Scientist: The starting design is a nanobody against the Stage 0 sporulation protein A homolog from a Clostridiales bacterium, possibly just one domain of it.

Target: MIQEICVIDDNGADLIVDIRKAFMEKQEKIKLTLKNTKQLEDVLDMIPNLIIINEDKLEINIYDMVKQIRNDDNNSITPIIVVSSNSSKRHAIDVMKEMVQYYIRRPFESEYVYYLIKNFLELLQINRRISPLTGLPRKCTNTSRNKKENIKKRKISECYI

Starting nanobody: QVQLQESGGGLVQAGGSLRLSCAASGSTSGIYGMGWYRQAPGKQREFVAISFEGENYYAGSVKGRFTISRDNAKNTVYLQMNSLEPEDTAVYYCNVRAGGRQYWGQGTQVTVSA

Structure prediction before any mutation:
Amino acid sequence: MIQEICVIDDNGADLIVDIRKAFMEKQEKIKLTLKNTKQLEDVLDMIPNLIIINEDKLEINIYDMVKQIRNDDNNSITPIIVVSSNSSKRHAIDVMKEMVQYYIRRPFESEYVYYLIKNFLELLQINRRISPLTGLPRKCTNTSRNKKENIKKRKISECYI
Amino acid sequence: QVQLQESGGGLVQAGGSLRLSCAASGSTSGIYGMGWYRQAPGKQREFVAISFEGENYYAGSVKGRFTISRDNAKNTVYLQMNSLEPEDTAVYYCNVRAGGRQYWGQGTQVTVSA
């Protein structure tokens, strides 16, 4: 299963390498793309399955970053995980109030981050099988549908439990 | 313990090229990442590039101009730096990740004159 994860990091490669290593230790492949704050439009154009942001030395404050992501129509609900060396519980709460799904404080253990990301990805797959229109499982998504021929009526009628 | 030896730095005119090398020795069986950072005077050390399991990651400022490569048999990482600009002037540090630790070289000076 290939899911696209984008890591936004202005402080270097530590976070993306730590994530790659955690998955390598479980003998699982993961597709990760590294971007910085100046490449935010590229991130939004990717429409990734998950965005992971390193708050450490981020060029803009985390609230402005999350606001820009949420204001993009295609990423208004894209899951966001923030990783930070900031140990303030108040700060972590404030960040999570901005539709950030999880706040990970450094230092962290590889296995913890592996299962956190894996569980998020697994949950995302389950949610993608439920139609936003009816809440029914999207049977047609199990086999991939050609969306260029979807009309409004056909799209609704083809996604049943 | 991993020991690192950088080489290939020097003085070059803008638009020129340099190739940096970093050889790792010692306890090298656990190396999973090799890369480069740089530090200009008065600035914080910044990421340049890293090679991990056949995937290469680049800082945005060097993507398209710099190419990282690795010779795993020799435990050596290379940085081909093309189209150098004065803003690339810095001490370049080799970074090796092994056994959950990071190891740093002594640094090699790269100076790009206008």

How does it sit, numbering each chain sequentially rather than by an antibody scheme?

Colleague: CDR2, with Tyr32 from CDR1, covers a target helix bearing Ile16, Val17, Arg20, Lys21 and Met24. In CDR3, Arg97 and Gln102 engage target Asp14. From the framework, Phe47 rests on target Gly12, Ala13 and Leu34, and Gln44 hydrogen-bonds to target Lys57. All structures and binding effects here are predicted, not measured.

Scientist: The first round changes binder Ile50, which touches target Val17. What does Ile50Met do?

Colleague: It is expected to reduce affinity greatly. No reliable pose emerges, so I can only infer that the longer, flexible methionine fits against the helix less well than isoleucine.

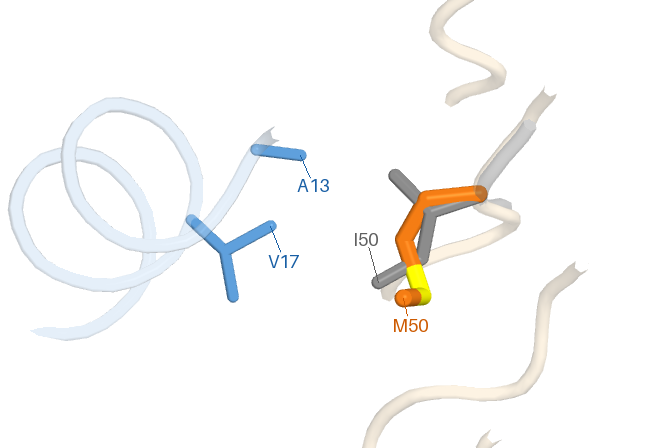
Ile50Met beside target Ala13 and Val17, with the old side chain gray, the new one orange and target residues blue. Dashes in these pictures mark polar contacts in a single prediction; a bond that most other predictions lack is treated as absent in the text.

Scientist: What about Phe52Trp with Tyr57Glu? Phe52 covers target Val17, Arg20, Lys21 and Met24, while Tyr57 touches target Ile16 and Leu34 and hydrogen-bonds to Arg20.

Colleague: The pair scores far below the parent sequence, our best design so far, and its placement is uncertain. Tryptophan may be too bulky, or glutamate may be ill suited to a hydrophobic patch.

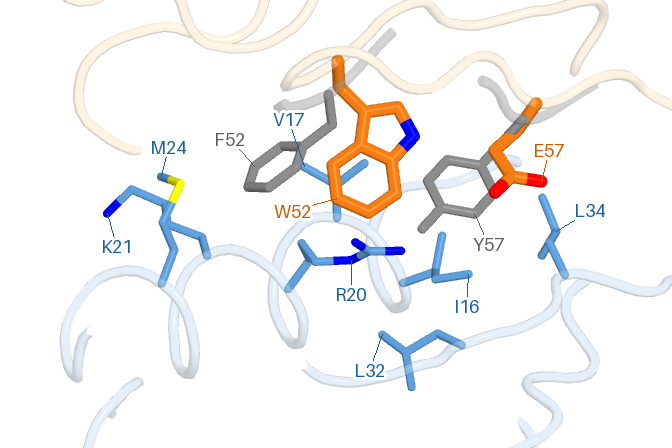
Phe52Trp and Tyr57Glu near target Ile16, Val17, Arg20 and Leu34.

Scientist: Binder Glu53 lies against target Met24, and Glu55 against target Arg20. How do Glu53Ile and Glu55Leu fare together?

Colleague: They give a much poorer predicted binder, with no dependable pose. Removing negative charge beside the target's arginine could cost more than the added hydrocarbon returns.

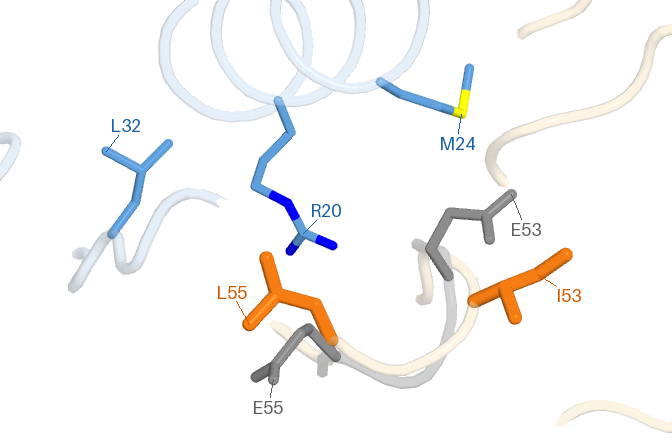
Glu53Ile and Glu55Leu laid onto the parent's pose, near target Arg20 and Met24.

Scientist: And Tyr57Gly alone, at the ring that meets target Ile16, Arg20 and Leu34?

Colleague: That is predicted to be harmful, and the binding arrangement is unresolved. Glycine leaves no side chain to cover the patch and may also loosen the backbone.

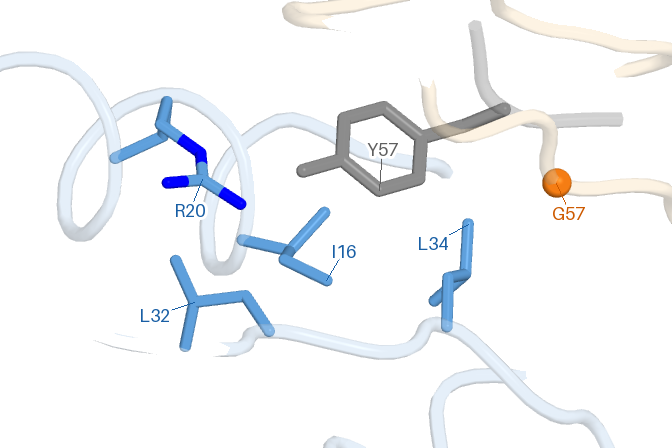
Tyr57Gly near target Ile16, Arg20, Leu32 and Leu34.

Scientist: Suppose that ring changes through Tyr57Arg, with Ile50Leu at the contact with target Val17.

Colleague: The result is expected to be a far weaker binder, and it cannot be placed with confidence. Target Arg20 might repel the new arginine, or leucine's different branching might spoil the fit.

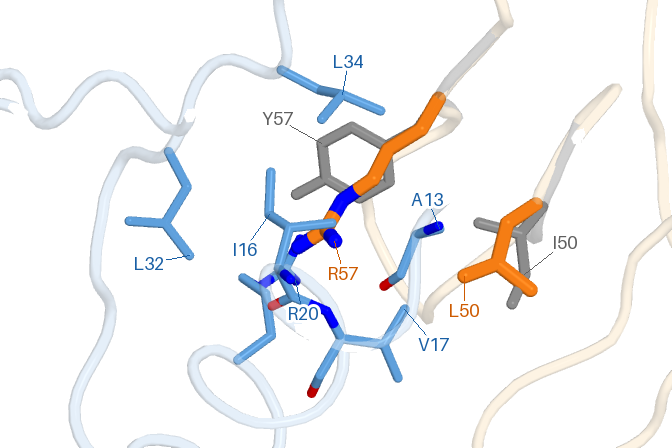
Ile50Leu and Tyr57Arg laid onto the parent's pose, near target Val17, Arg20 and Leu34.

Scientist: Back at the glutamates touching target Met24 and Arg20, what comes of Glu53Ile with Glu55Arg?

Colleague: This scores far below the parent sequence, again without a trustworthy pose. Both acids are gone and a positive charge is added near target Arg20, so electrostatics is a plausible cause. Both rounds here share Glu53Ile, though, so position 55 cannot take the blame alone.

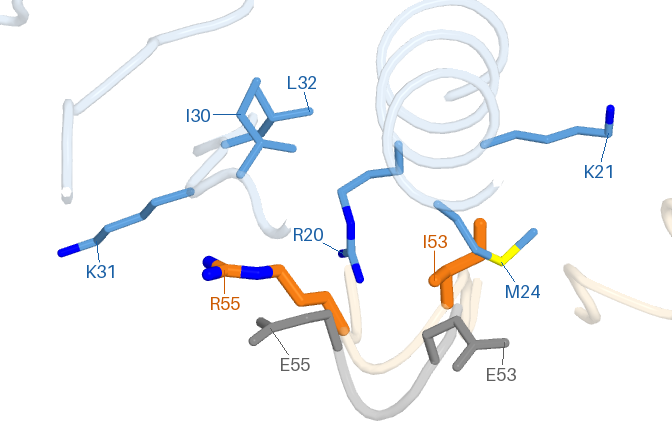
Glu53Ile and Glu55Arg laid onto the parent's pose, near target Arg20, Lys21 and Met24.

Scientist: Binder Tyr32 leans on target Val17, Lys21 and Met24. What happens with Tyr32Asn?

Colleague: It is expected to enhance affinity, and it joins the parent sequence. Asn32 makes no steady target contact, but the binder's Glu53 backbone gains a hydrogen bond to target Arg20. Meanwhile Phe52 leaves target Met24, Tyr57 loses its hydrogen bond, and Arg97 packs less against target Asp14. Perhaps the rings at 32 and 52 crowd each other, and removing one lets CDR2 settle.

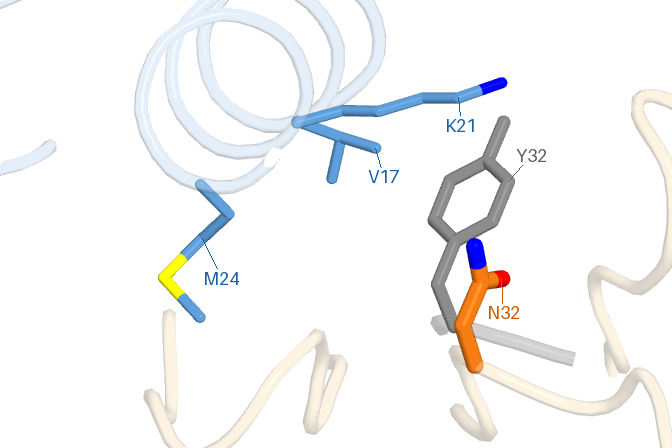
Tyr32Asn near target Val17, Lys21 and Met24.

Scientist: Binder Glu55 now forms a salt bridge with target Arg20, and Tyr57 still touches target Ile16 and Leu34. What of Glu55Asp plus Tyr57Phe?

Colleague: Together they make a better predicted binder, and both carry forward. Asp55 keeps the salt bridge, while Phe57 reaches target Leu32 as well as Ile16 and Leu34. Fuller hydrophobic packing may help, or the shorter acid may give up less freedom on pairing.

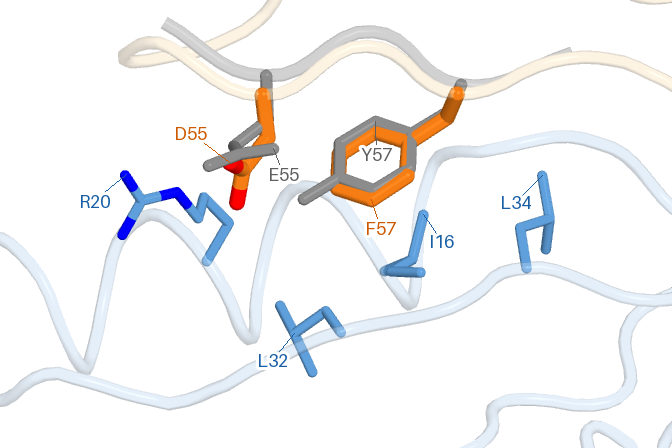
Glu55Asp and Tyr57Phe near target Ile16, Arg20, Leu32 and Leu34.

Scientist: Next come Phe52Leu and Glu53Gln. Phe52 contacts target Val17, Arg20 and Lys21, while Glu53 touches target Met24 and Arg20 and makes that backbone hydrogen bond.

Colleague: These are expected to reduce affinity. Leu52 no longer reaches Lys21, and Gln53 retains only Met24. Binder Ile50 and Asp55 also lose packing, although Arg97 picks up target Val17. The loop seems to sit less snugly, through either change or both.

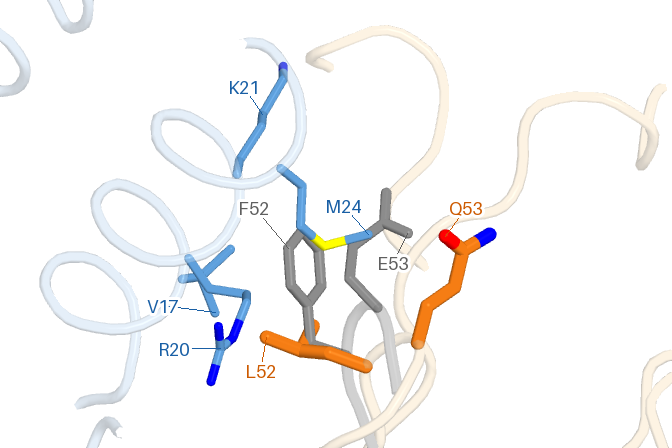
Phe52Leu and Glu53Gln near target Val17, Arg20, Lys21 and Met24.

Scientist: What about Phe52His at that same helix contact, with Phe57Lys where the ring covers target Ile16, Leu32 and Leu34?

Colleague: That combination is predicted to be very harmful, and no convincing complex results. Putting polar or charged groups against hydrophobic surfaces probably strips them of water with little compensation.

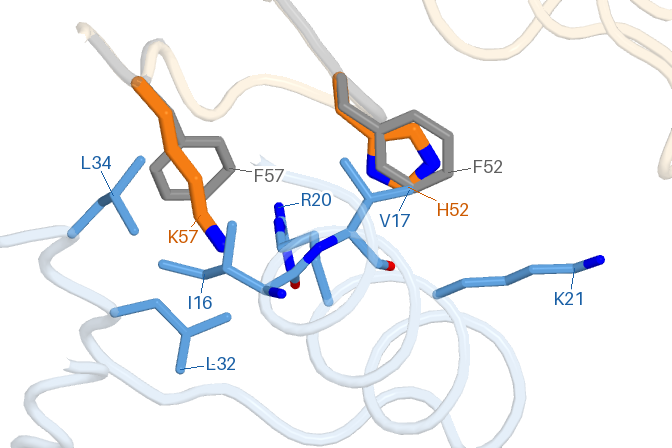
Phe52His and Phe57Lys laid onto the parent's pose, near target Ile16, Val17, Arg20 and Leu34.

Scientist: Take Ile50Val with Asp55Thr, changing the contact with target Val17 and the salt bridge to target Arg20.

Colleague: It scores far below the parent sequence. Val50 only grazes target Ala13 and Val17, and Thr55 meets Arg20 with a hydrogen bond instead of a charge pair. Binder Phe52 and the Glu53 backbone lose their hold on Arg20, while Phe57 trades target Leu34 for it. Thinner packing and lost charge could both contribute.

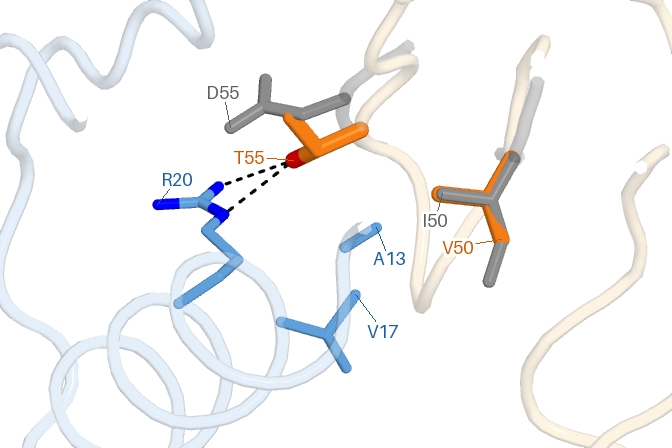
Ile50Val and Asp55Thr near target Ala13, Val17 and Arg20.

Scientist: Binder Tyr58 just brushes target Leu34, and Arg97 makes a salt bridge with target Asp14. How do Tyr58Arg and Arg97Lys do?

Colleague: The variant is expected to be a weaker binder. Arg58 remains marginal, and Lys97 has no lasting target contact. Lysine keeps the charge but may lack the reach and forked end that pair arginine with aspartate, though an effect from position 58 remains possible.

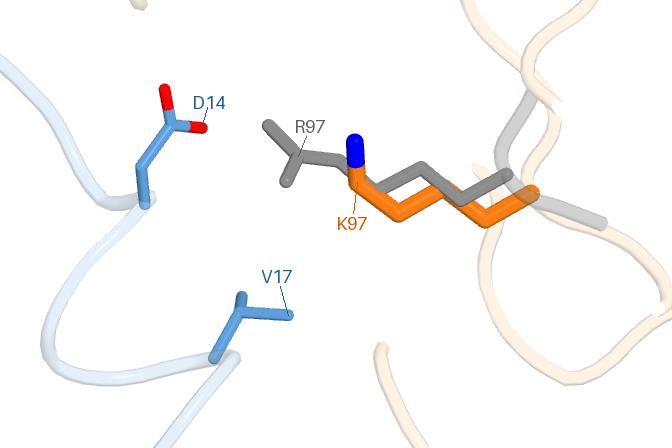
Arg97Lys near target Asp14 and Val17.

Scientist: And Asn32Tyr with Phe52Val? Asn32 has no steady partner, while Phe52 lies on target Val17, Arg20 and Lys21.

Colleague: This pair scores above the parent sequence and replaces it. The restored Tyr32 touches Lys21 and Val52 keeps Val17 and Arg20, although Glu53's backbone hydrogen bond disappears. That fits the crowding idea: there may be comfortable room for one ring between these two binder positions.

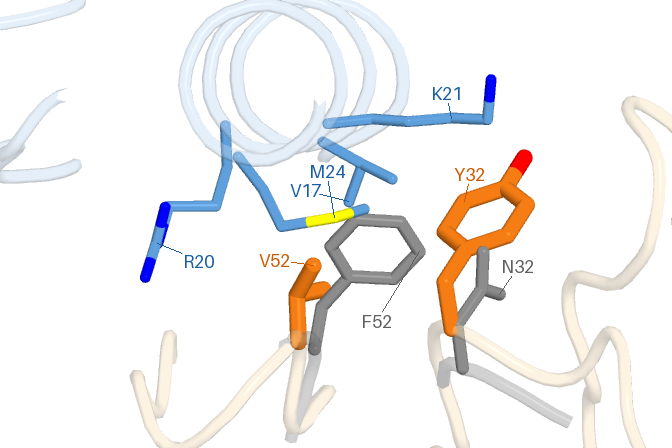
Asn32Tyr and Phe52Val near target Val17, Arg20, Lys21 and Met24.

Scientist: What does Tyr58Phe do by itself, at the glancing contact with target Leu34?

Colleague: It is predicted to be harmless but no real gain, so Tyr58 stays. Phenylalanine hardly reaches Leu34 either, suggesting that the hydroxyl matters little.

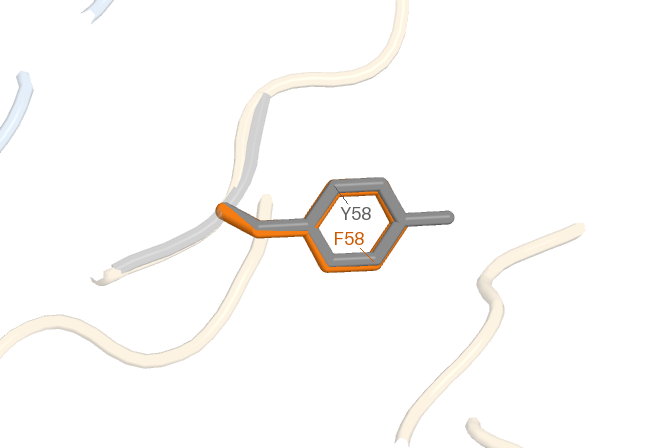
Tyr58Phe, with no target residue close enough to draw.

Scientist: Now consider Tyr32Asn with Val52Thr. Tyr32 touches target Lys21, and Val52 touches target Val17 and Arg20.

Colleague: That is a much poorer predicted binder. Asn32 still meets Lys21, but Thr52 loses Arg20, and binder Gln44 loses its hydrogen bond to target Lys57. With no ring at 52, asparagine may have no crowding to relieve, and threonine's hydroxyl may be unwelcome beside Val17.

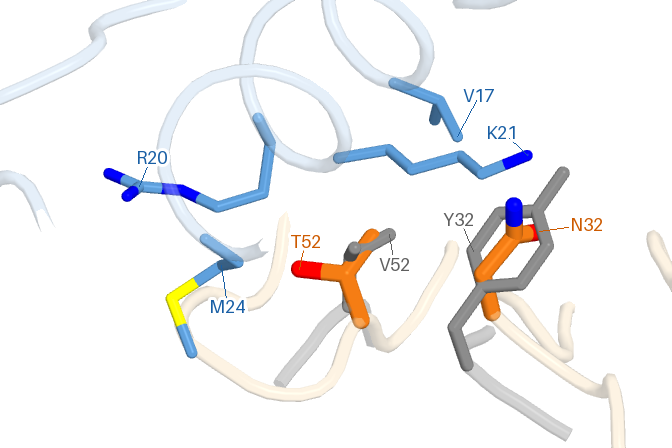
Tyr32Asn and Val52Thr near target Val17, Arg20, Lys21 and Met24.

Scientist: How about Ile50Tyr, at the side chain resting on target Val17?

Colleague: It is expected to reduce affinity sharply. Tyr50 still contacts Val17, while binder Arg97 gains a salt bridge to target Asp18 and Gln102 loses its hydrogen bond to target Asp14. Those contacts hardly explain so large a drop, though the ring may push the binder out of position.

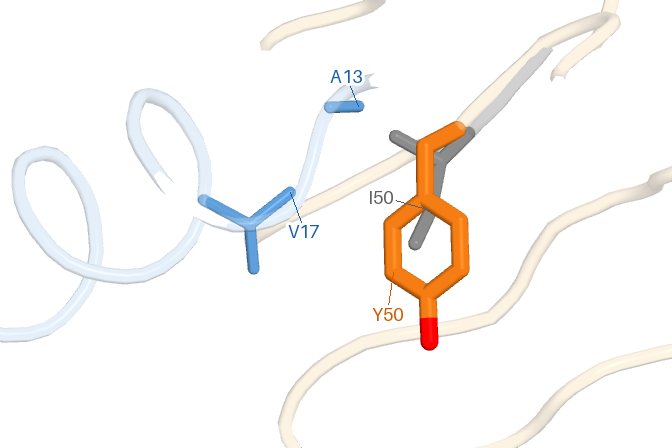
Ile50Tyr near target Ala13 and Val17.

Scientist: Binder Phe57 covers target Ile16, Leu32 and Leu34, with Tyr58 at the edge of Leu34. What follows from Phe57Tyr and Tyr58Val?

Colleague: They score about level with the parent sequence, which is retained. Tyr57 covers the same residues, Val58 stays peripheral, and Glu53's backbone bond to target Arg20 returns. Either ring appears acceptable at 57.

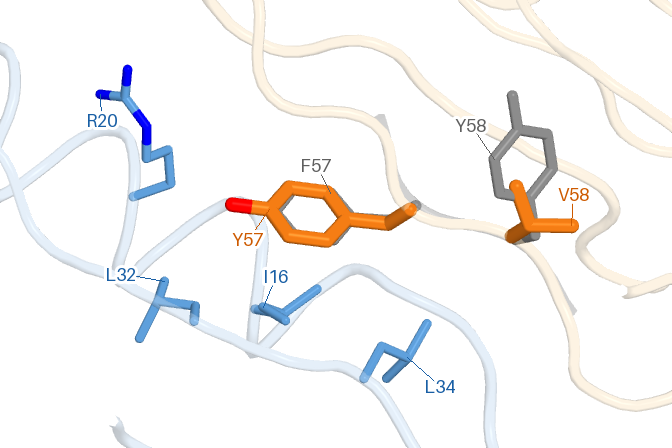
Phe57Tyr and Tyr58Val near target Ile16, Arg20, Leu32 and Leu34.

Scientist: And Ile50Arg with Val52Leu? Both existing side chains touch target Val17, and Val52 also meets target Arg20.

Colleague: This is expected to be a far weaker binder, with no well-defined pose. A long, charged arginine probably fits poorly against Val17, although leucine at 52 may contribute.

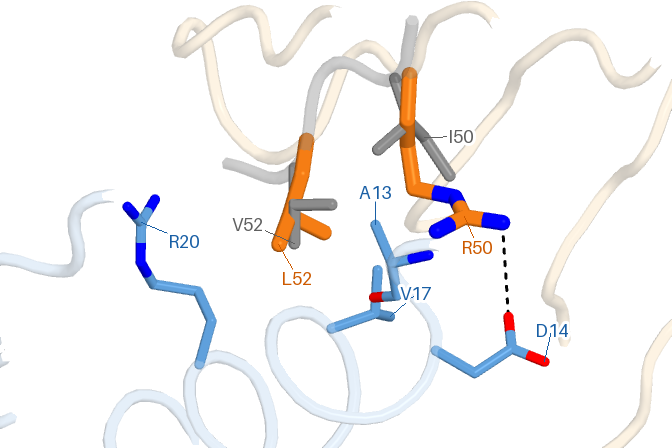
Ile50Arg and Val52Leu near target Ala13, Asp14, Val17 and Arg20.

Scientist: Which design comes out best overall?

Colleague: The one carrying Phe52Val, Glu55Asp and Tyr57Phe, with position 32 back to tyrosine. It is expected to be a much stronger binder than the starting design, and its interface is predicted with confidence.

Final nanobody: QVQLQESGGGLVQAGGSLRLSCAASGSTSGIYGMGWYRQAPGKQREFVAISVEGDNFYAGSVKGRFTISRDNAKNTVYLQMNSLEPEDTAVYYCNVRAGGRQYWGQGTQVTVSA

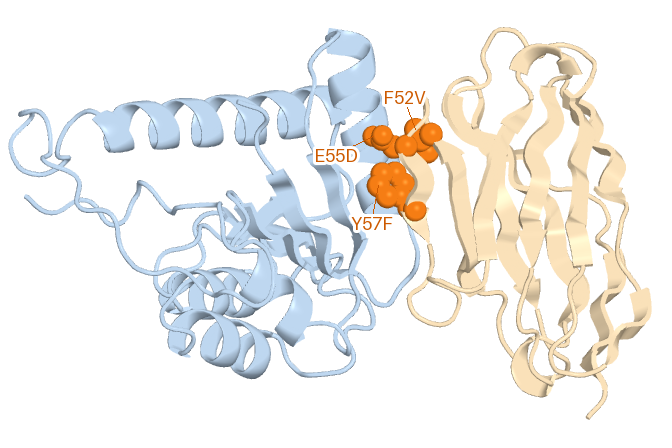
The final complex, with the target pale blue, the binder pale orange and side chains that differ from the start as orange spheres.

Scientist: So what does this target want from a binder?

Colleague: The predictions favor closely fitted hydrophobic packing flanked by charge pairs. Against target Val17, they prefer isoleucine at binder position 50, where every variant with a replacement scores far lower, and compact valine at 52 when tyrosine occupies 32. At 57 they favor phenylalanine or tyrosine over target Ile16, Leu32 and Leu34, while neighboring 58 tolerates phenylalanine or valine in the combinations tried.

For the charge pairs, they favor an acid at 55 facing target Arg20, with Glu53 kept nearby, and arginine at 97 facing target Asp14. Binder Phe47, Gln44 and Gln102 also make contacts, but no round tests them. The predictions argue against resizing position 50, removing the ring at 57 or replacing it with a charge, putting polar groups at 52, and stripping the acids from CDR2. Several of those lessons rest on paired changes, so they apply most safely to the combinations.